# Fitting a nanobody around a leucine on a DUF4258 protein

A leucine projects from a helix of the DUF4258 domain-containing protein of a Micrarchaeota archaeon, and the starting nanobody gathers framework and loop side chains around it. Nothing here has been measured: all structures and effects on binding are computed predictions.

Target sequence: MRLSKGELELVFSLHAVFRAEERGIDGRTLKAVVATGSFEKFGKNGLKIVKQTRDGRIVLVCRFLKPGLVKILTVEKAD

Starting nanobody: QVQLQESGGGLVQAGGSLRLSCAASGNIYRIQAMGWYRQAPGKEREFVASINRYGDTDYADSVKGRFTISRDNAKNTVYLQMNSLKPEDTAVYYCAVLARLSPGSPFESLYWGQGTQVTVSS

The two are predicted to dock like this:
Amino acid sequence: MRLSKGELELVFSLHAVFRAEERGIDGRTLKAVVATGSFEKFGKNGLKIVKQTRDGRIVLVCRFLKPGLVKILTVEKAD
Amino acid sequence: QVQLQESGGGLVQAGGSLRLSCAASGNIYRIQAMGWYRQAPGKEREFVASINRYGDTDYADSVKGRFTISRDNAKNTVYLQMNSLKPEDTAVYYCAVLARLSPGSPFESLYWGQGTQVTVSS
């Protein structure tokens, strides 16, 4: 899956999609998290995208591959 | 509509090598990523390796340095070269494909193969 937010391109790893499916998080919800979530940089190349939803807090754990390109490594959900 | 054919599994001595293949066919608009999961008896299915359409690879820590994933885009085929095999690598290996079946599909879906047995004896 490939999404964009402003100048960023975001690519879901195969494993991130697997983890989302395990948690009942569909592509529509993932698109909304990227579009409206809070972007939080961490470490050298880390990025988290966080959105509170009615069904829980969704966190996309990401890494910059290069300027403007982000890979989503996993999807987490907490109630 | 998507058919995944795995091959290359079998019985091998510890320290040996195997090469798995998985060919995807059917009505596929775009393959975003291909990869491998494995499942040993009594355990959950676990991630092994993946490669996306841009050539980015991911590996589980337990296989890093021993396994190499590659793909042939012209054949829609992914390969897993497994070297320095250990008894702990014994599992059914499943091909996984992340793909869109039509240009109108809003998102990719995850498709699974039937699995191929890899057995590593001491």

That leucine is the target's L14, and H15, V17, F18 and E21 follow it along the helix. Each round changes the current lead, meaning the best nanobody so far, and is judged against it.

## Round 1: D58T/E108W

The nanobody's D58, in CDR2, forms a salt bridge with target K71. In CDR3, E108 rests against target M1 and hydrogen-bonds to its backbone.

Predicted affinity falls sharply, and no reliable pose emerges. Losing the charge pair or adding a bulky ring could be responsible, but there are no contacts to judge by.

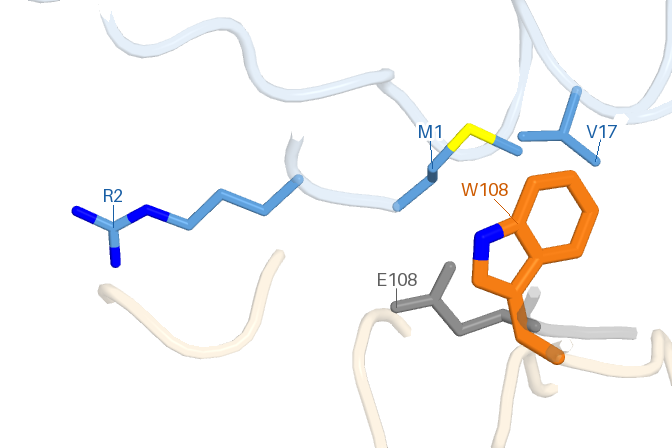
E108W is overlaid on the earlier pose, with the old side chain gray, the new one orange, and target M1, R2 and V17 blue. Here and below, any dashes link polar atoms that lie close in one sampled model; the description keeps to bonds found in a majority of the models.

## Round 2: Y29F/Q32K

Both changes lie in CDR1, where Y29 has no lasting contact with the target and Q32 only grazes its M1 and V11.

The variant is predicted to bind far worse and cannot be placed with confidence. The old contacts do not explain so large a loss.

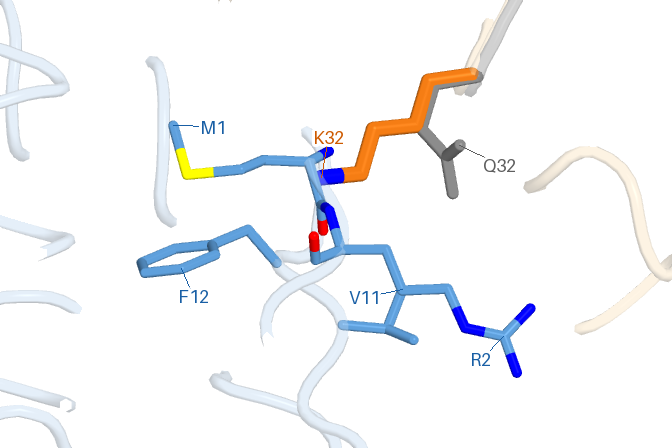
Q32K is overlaid on the earlier pose beside target M1, R2, V11 and F12.

## Round 3: N52D/L110I

N52 in CDR2 makes no consistent contact, while L110 in CDR3 lies against target L14, F18 and E21.

This pair outperforms in silico and becomes the current lead. D52 forms a salt bridge with target K71, and I110 covers target L14, V17 and F18. The nanobody's D56 now pairs with target R63 and K71, and its D58 with R63, although its A33 and Y54 lose packing contacts. A more acidic loop plausibly suits this basic patch, but isoleucine's different branching may also contribute.

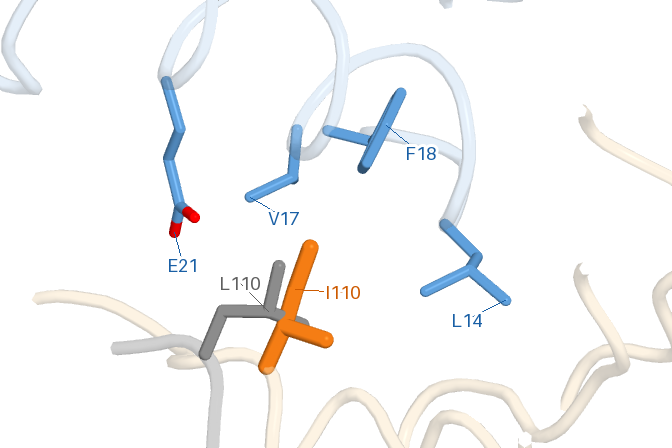
L110I is shown against target L14, V17, F18 and E21.

## Round 4: D58L/I110Y

D58 now pairs with target R63 and K71, and I110 sits on target L14, V17 and F18.

These changes are expected to hurt badly, and they leave the pose uncertain. Leucine cannot form a salt bridge, and tyrosine may be too large for the space against the helix.

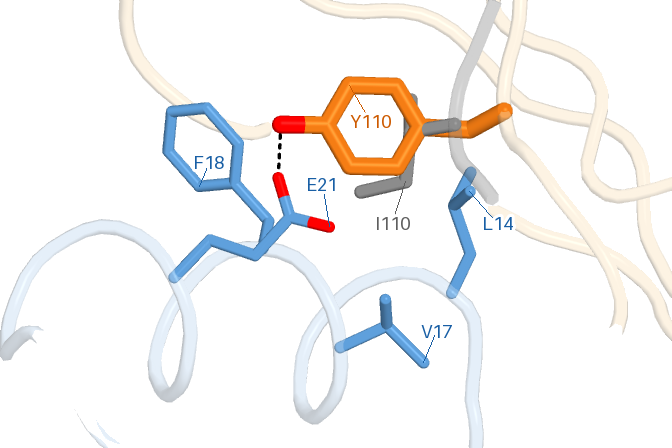
I110Y appears with target L14, V17, F18 and E21.

## Round 5: G35I/F107Y

G35 in CDR1 just brushes target L14. F107 in CDR3 leans on target M1, G27 and K31.

Predicted binding is much weaker, with no dependable pose. Isoleucine may crowd a spot where glycine needs no room, or the tyrosine hydroxyl may be costly to bury.

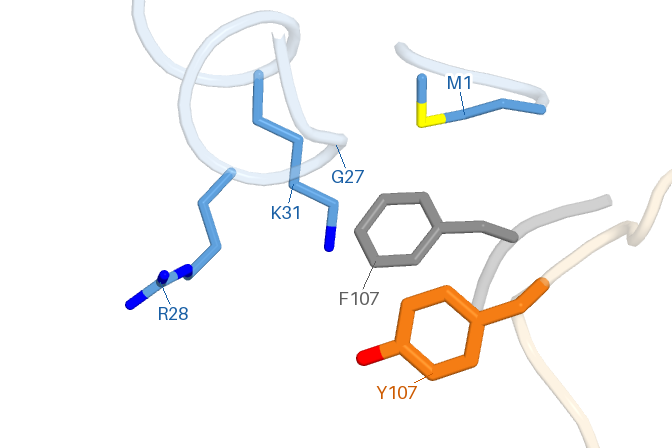
F107Y is overlaid on the earlier pose near target M1, G27, R28 and K31.

## Round 6: D52Y/D58S

Both CDR2 aspartates pair with target K71, and D58 also reaches target R63.

The variant underperforms in silico. Y52 lies against target S13 and K71 and hydrogen-bonds to the L14 backbone, but S58 holds no contact and the nanobody's D56 loses target R63. The new contacts apparently do not repay the lost charge pairing.

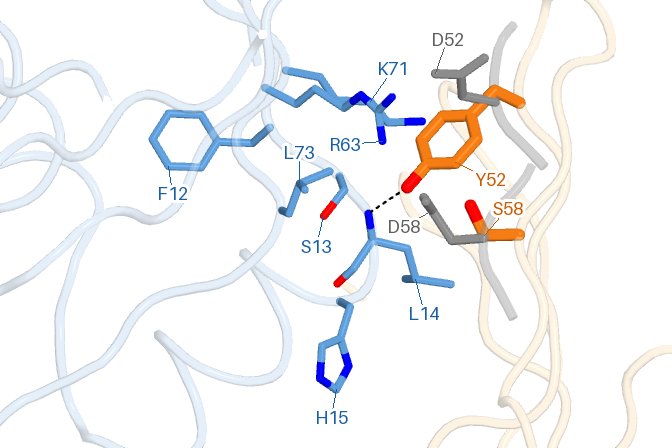
D52Y/D58S is shown with target residues including S13, L14, R63 and K71.

## Round 7: G35A/D56L

G35 scarcely reaches target L14, whereas D56 in CDR2 bridges target R63 and K71.

Predicted affinity drops steeply. A35 does meet target L14, but L56 only skims target L65 and K71, and the nanobody's D58 loses target R63. Disruption of the charged network is a likely cause, though the added methyl group cannot be cleared of blame.

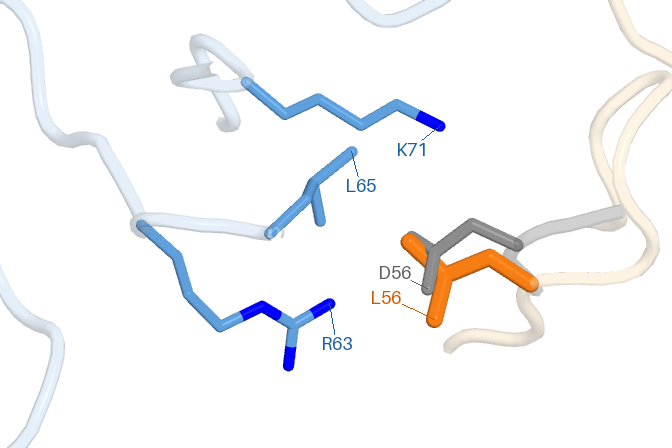
D56L appears beside target R63, L65 and K71.

## Round 8: S50E/E108P

S50 in CDR2 touches target L14. E108 contacts target M1 and hydrogen-bonds to its backbone.

The pair is predicted to strengthen binding, and both changes are carried forward. E50 still touches target L14 and adds hydrogen bonds to the backbone of L14 and H15. P108 keeps the M1 packing without the hydrogen bond. Nearby, the nanobody's P106 backbone bonds to target K31 and F107 gains target F12 and V17, while D58 loses its salt bridges. Proline may hold CDR3 in a useful shape, but its share cannot be separated from the glutamate's.

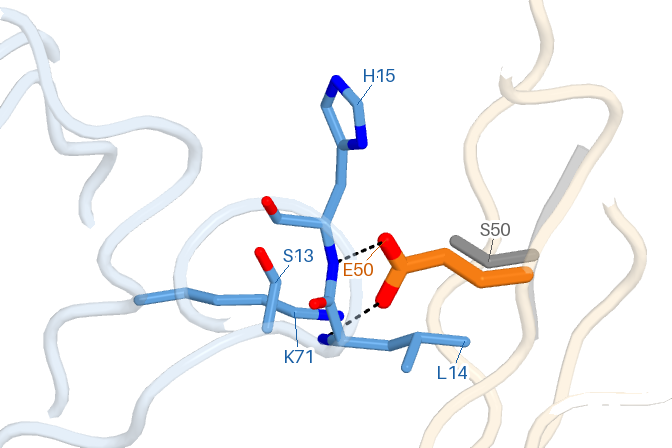
S50E is shown with target S13, L14, H15 and K71.

## Round 9: E50S/I110L

Both changes restore starting residues. E50 bonds to the target backbone at L14 and H15, and I110 spans target L14, V17, F18 and E21.

Predicted affinity falls. S50 touches target L14 without those hydrogen bonds, L110 misses target V17, and the nanobody's L98 slips off L14. Looser packing along the helix is one plausible reason.

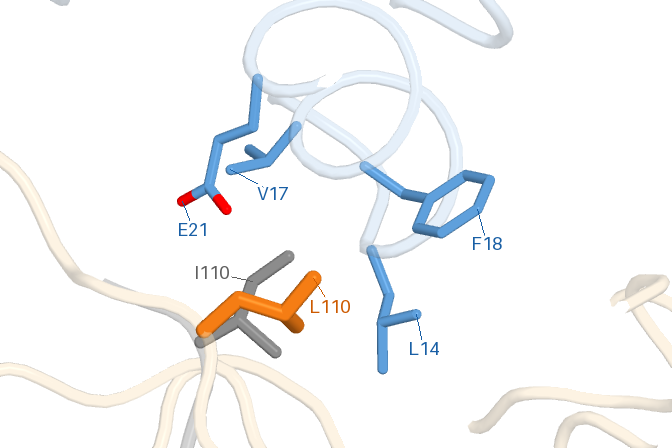
I110L appears against target L14, V17, F18 and E21.

## Round 10: L98D/P108A

In CDR3, L98 covers target L14 and V17, and P108 rests on target M1.

The result is predicted to bind far worse. Both new residues make only glancing contact, the nanobody's Y37 and A96 lose target L14, and its P106 no longer bonds to target K31. A carboxylate probably suits this nonpolar surface poorly, and alanine may loosen the loop.

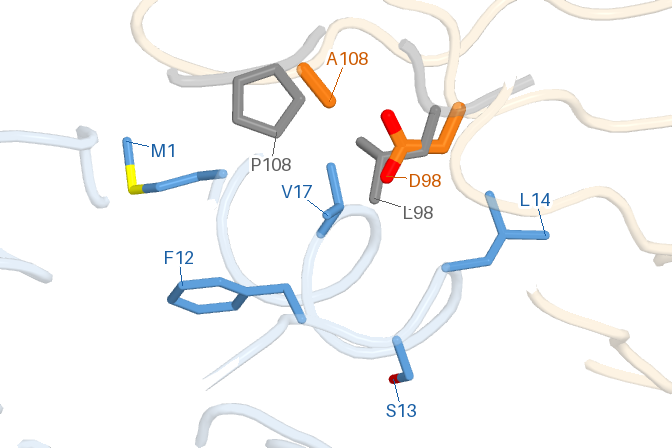
L98D/P108A is shown with target M1, F12, S13, L14 and V17.

## Round 11: F107L/P108S

F107 nestles among target F12, V17, G27, L30 and K31, with P108 next to it on target M1.

These changes are expected to hurt. L107 and S108 merely brush target M1, and the backbone bond to target K31 disappears. This suggests that the large ring, the rigid proline or both keep this stretch of CDR3 seated.

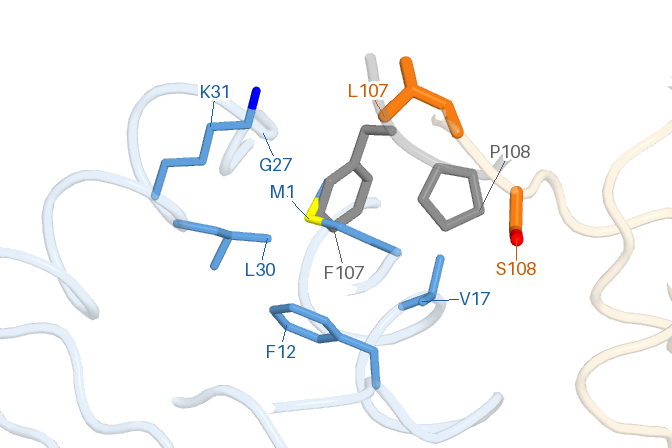
F107L/P108S appears among target M1, F12, V17, G27, L30 and K31.

## Round 12: Q32F/G35D

In the current lead, Q32 hydrogen-bonds to the backbone of target M1, and G35 lies at the edge of contact with target L14.

The pair is predicted to weaken binding, even though F32 packs against target M1 and D35 against target L14. Phenylalanine gives up a hydrogen bond and aspartate puts a charge against a hydrocarbon, either of which could outweigh the added contact.

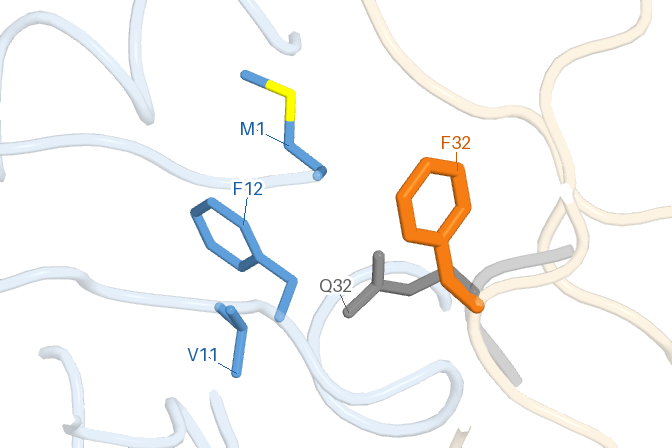
Q32F is shown beside target M1, V11 and F12.

## Round 13: E50A/S105Q

E50 touches target L14 and bonds to the backbone of L14 and H15. S105 in CDR3 hardly reaches target M1.

Predicted affinity rises, making this the current lead. A50 keeps only the L14 packing and Q105 has no persistent contact, so the contacts do not explain the gain. Perhaps burying glutamate carries a cost that offsets its hydrogen bonds, while alanine matches the leucine better than either glutamate or serine. An indirect effect of Q105 is also possible.

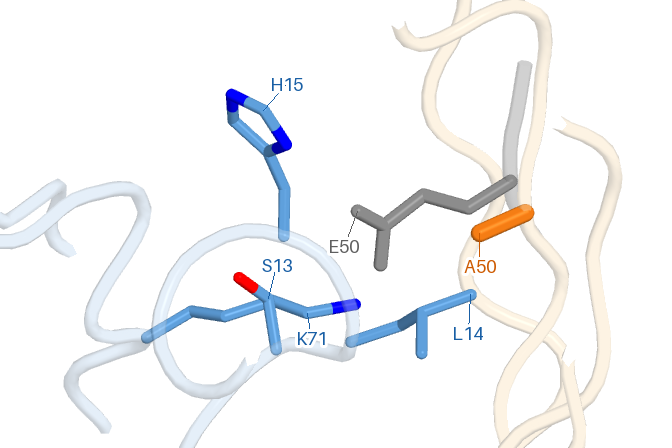
E50A appears with target S13, L14, H15 and K71.

## Round 14: A96R/F107Y

A96 in CDR3 touches target L14, and F107 lies among target F12, V17, G27, L30 and K31.

The variant underperforms in silico by a wide margin. R96 keeps the L14 contact and forms a salt bridge with target E21, but Y107 loses target V17 and K31, and the framework's Y37 and F47 lose their hold on target H15. The long arginine or the added hydroxyl may push the interface out of register.

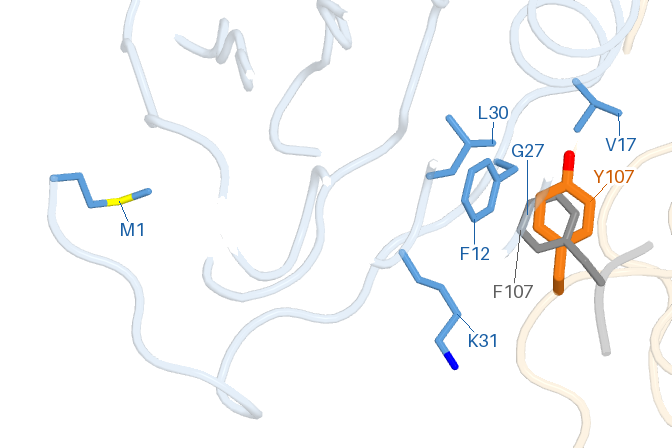
F107Y is shown among target M1, F12, V17, G27, L30 and K31.

## Round 15: A50Y/L98V

A50 and L98 both contact target L14, and L98 also meets target V17.

Binding is predicted to be far weaker, and no trustworthy pose is found. Tyrosine may overfill the space beside the target leucine, while the shorter valine may fall short of the helix.

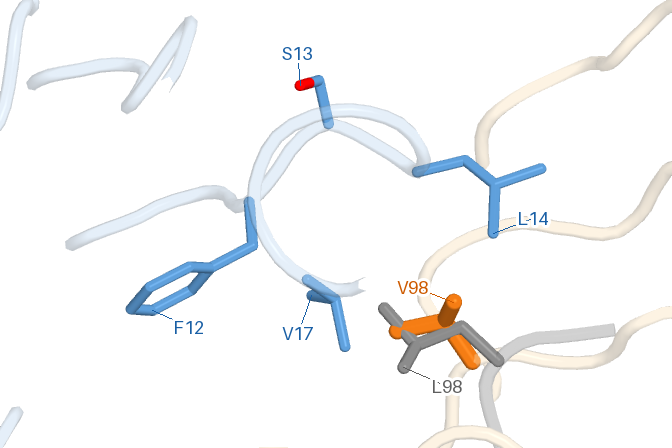
L98V appears beside target F12, S13, L14 and V17.

## Round 16: Q32Y/A50L

Q32 now hydrogen-bonds to the target backbone at M1 and F12, and A50 sits against target L14.

Predicted affinity plunges, and the pose is unresolved. Losing glutamine's amide or adding branched bulk at position 50 could each account for it.

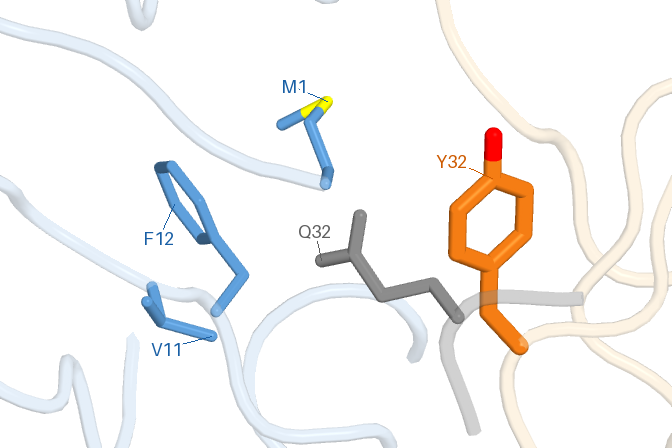
Q32Y is shown with target M1, V11 and F12.

## The best design

The lead from round 13 is the best overall. It carries S50A/N52D/S105Q/E108P/L110I and is predicted to bind far better than the starting nanobody, with a confidently modelled interface.

Final nanobody: QVQLQESGGGLVQAGGSLRLSCAASGNIYRIQAMGWYRQAPGKEREFVAAIDRYGDTDYADSVKGRFTISRDNAKNTVYLQMNSLKPEDTAVYYCAVLARLSPGQPFPSIYWGQGTQVTVSS

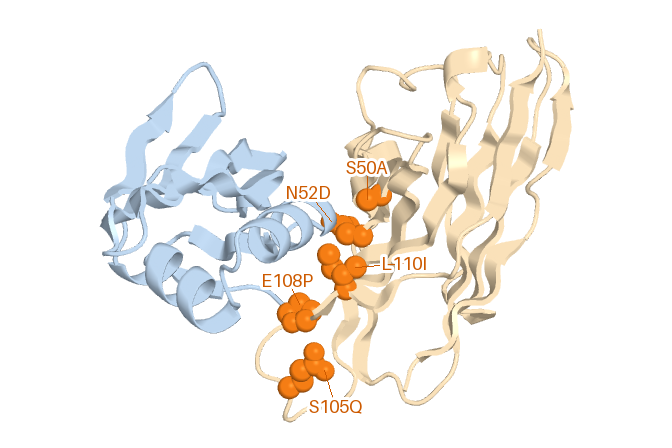
The whole final complex shows the target in pale blue and the nanobody in pale orange, with side chains that differ from the start as orange spheres.

## What this target wants from a binder

The predictions favor a close, nonpolar fit around target L14, V17 and F18. The nanobody supplies small side chains at A50 and A96, aliphatic ones at L98 and I110, and framework rings at Y37 and W112, while its Y37 and F47 also hold target H15.

Beside this core, the predictions favor acidic D52 and D56 facing target R63 and K71, and an amide at Q32 to bond with the target backbone. In CDR3, they favor a phenylalanine at 107 reaching target F12, V17 and L30, followed by a proline at 108.

Poorer predictions accompany removing the CDR2 aspartates, replacing the nanobody's Q32, G35 or F107, putting a charge at 98, and adding large side chains at 96 or 110 or bulky hydrophobic ones at 50. Because every round changes two residues, these preferences are inferences from pairs. Even so, a new salt bridge or hydrogen bond is no guarantee of better predicted binding when the surrounding contacts are lost.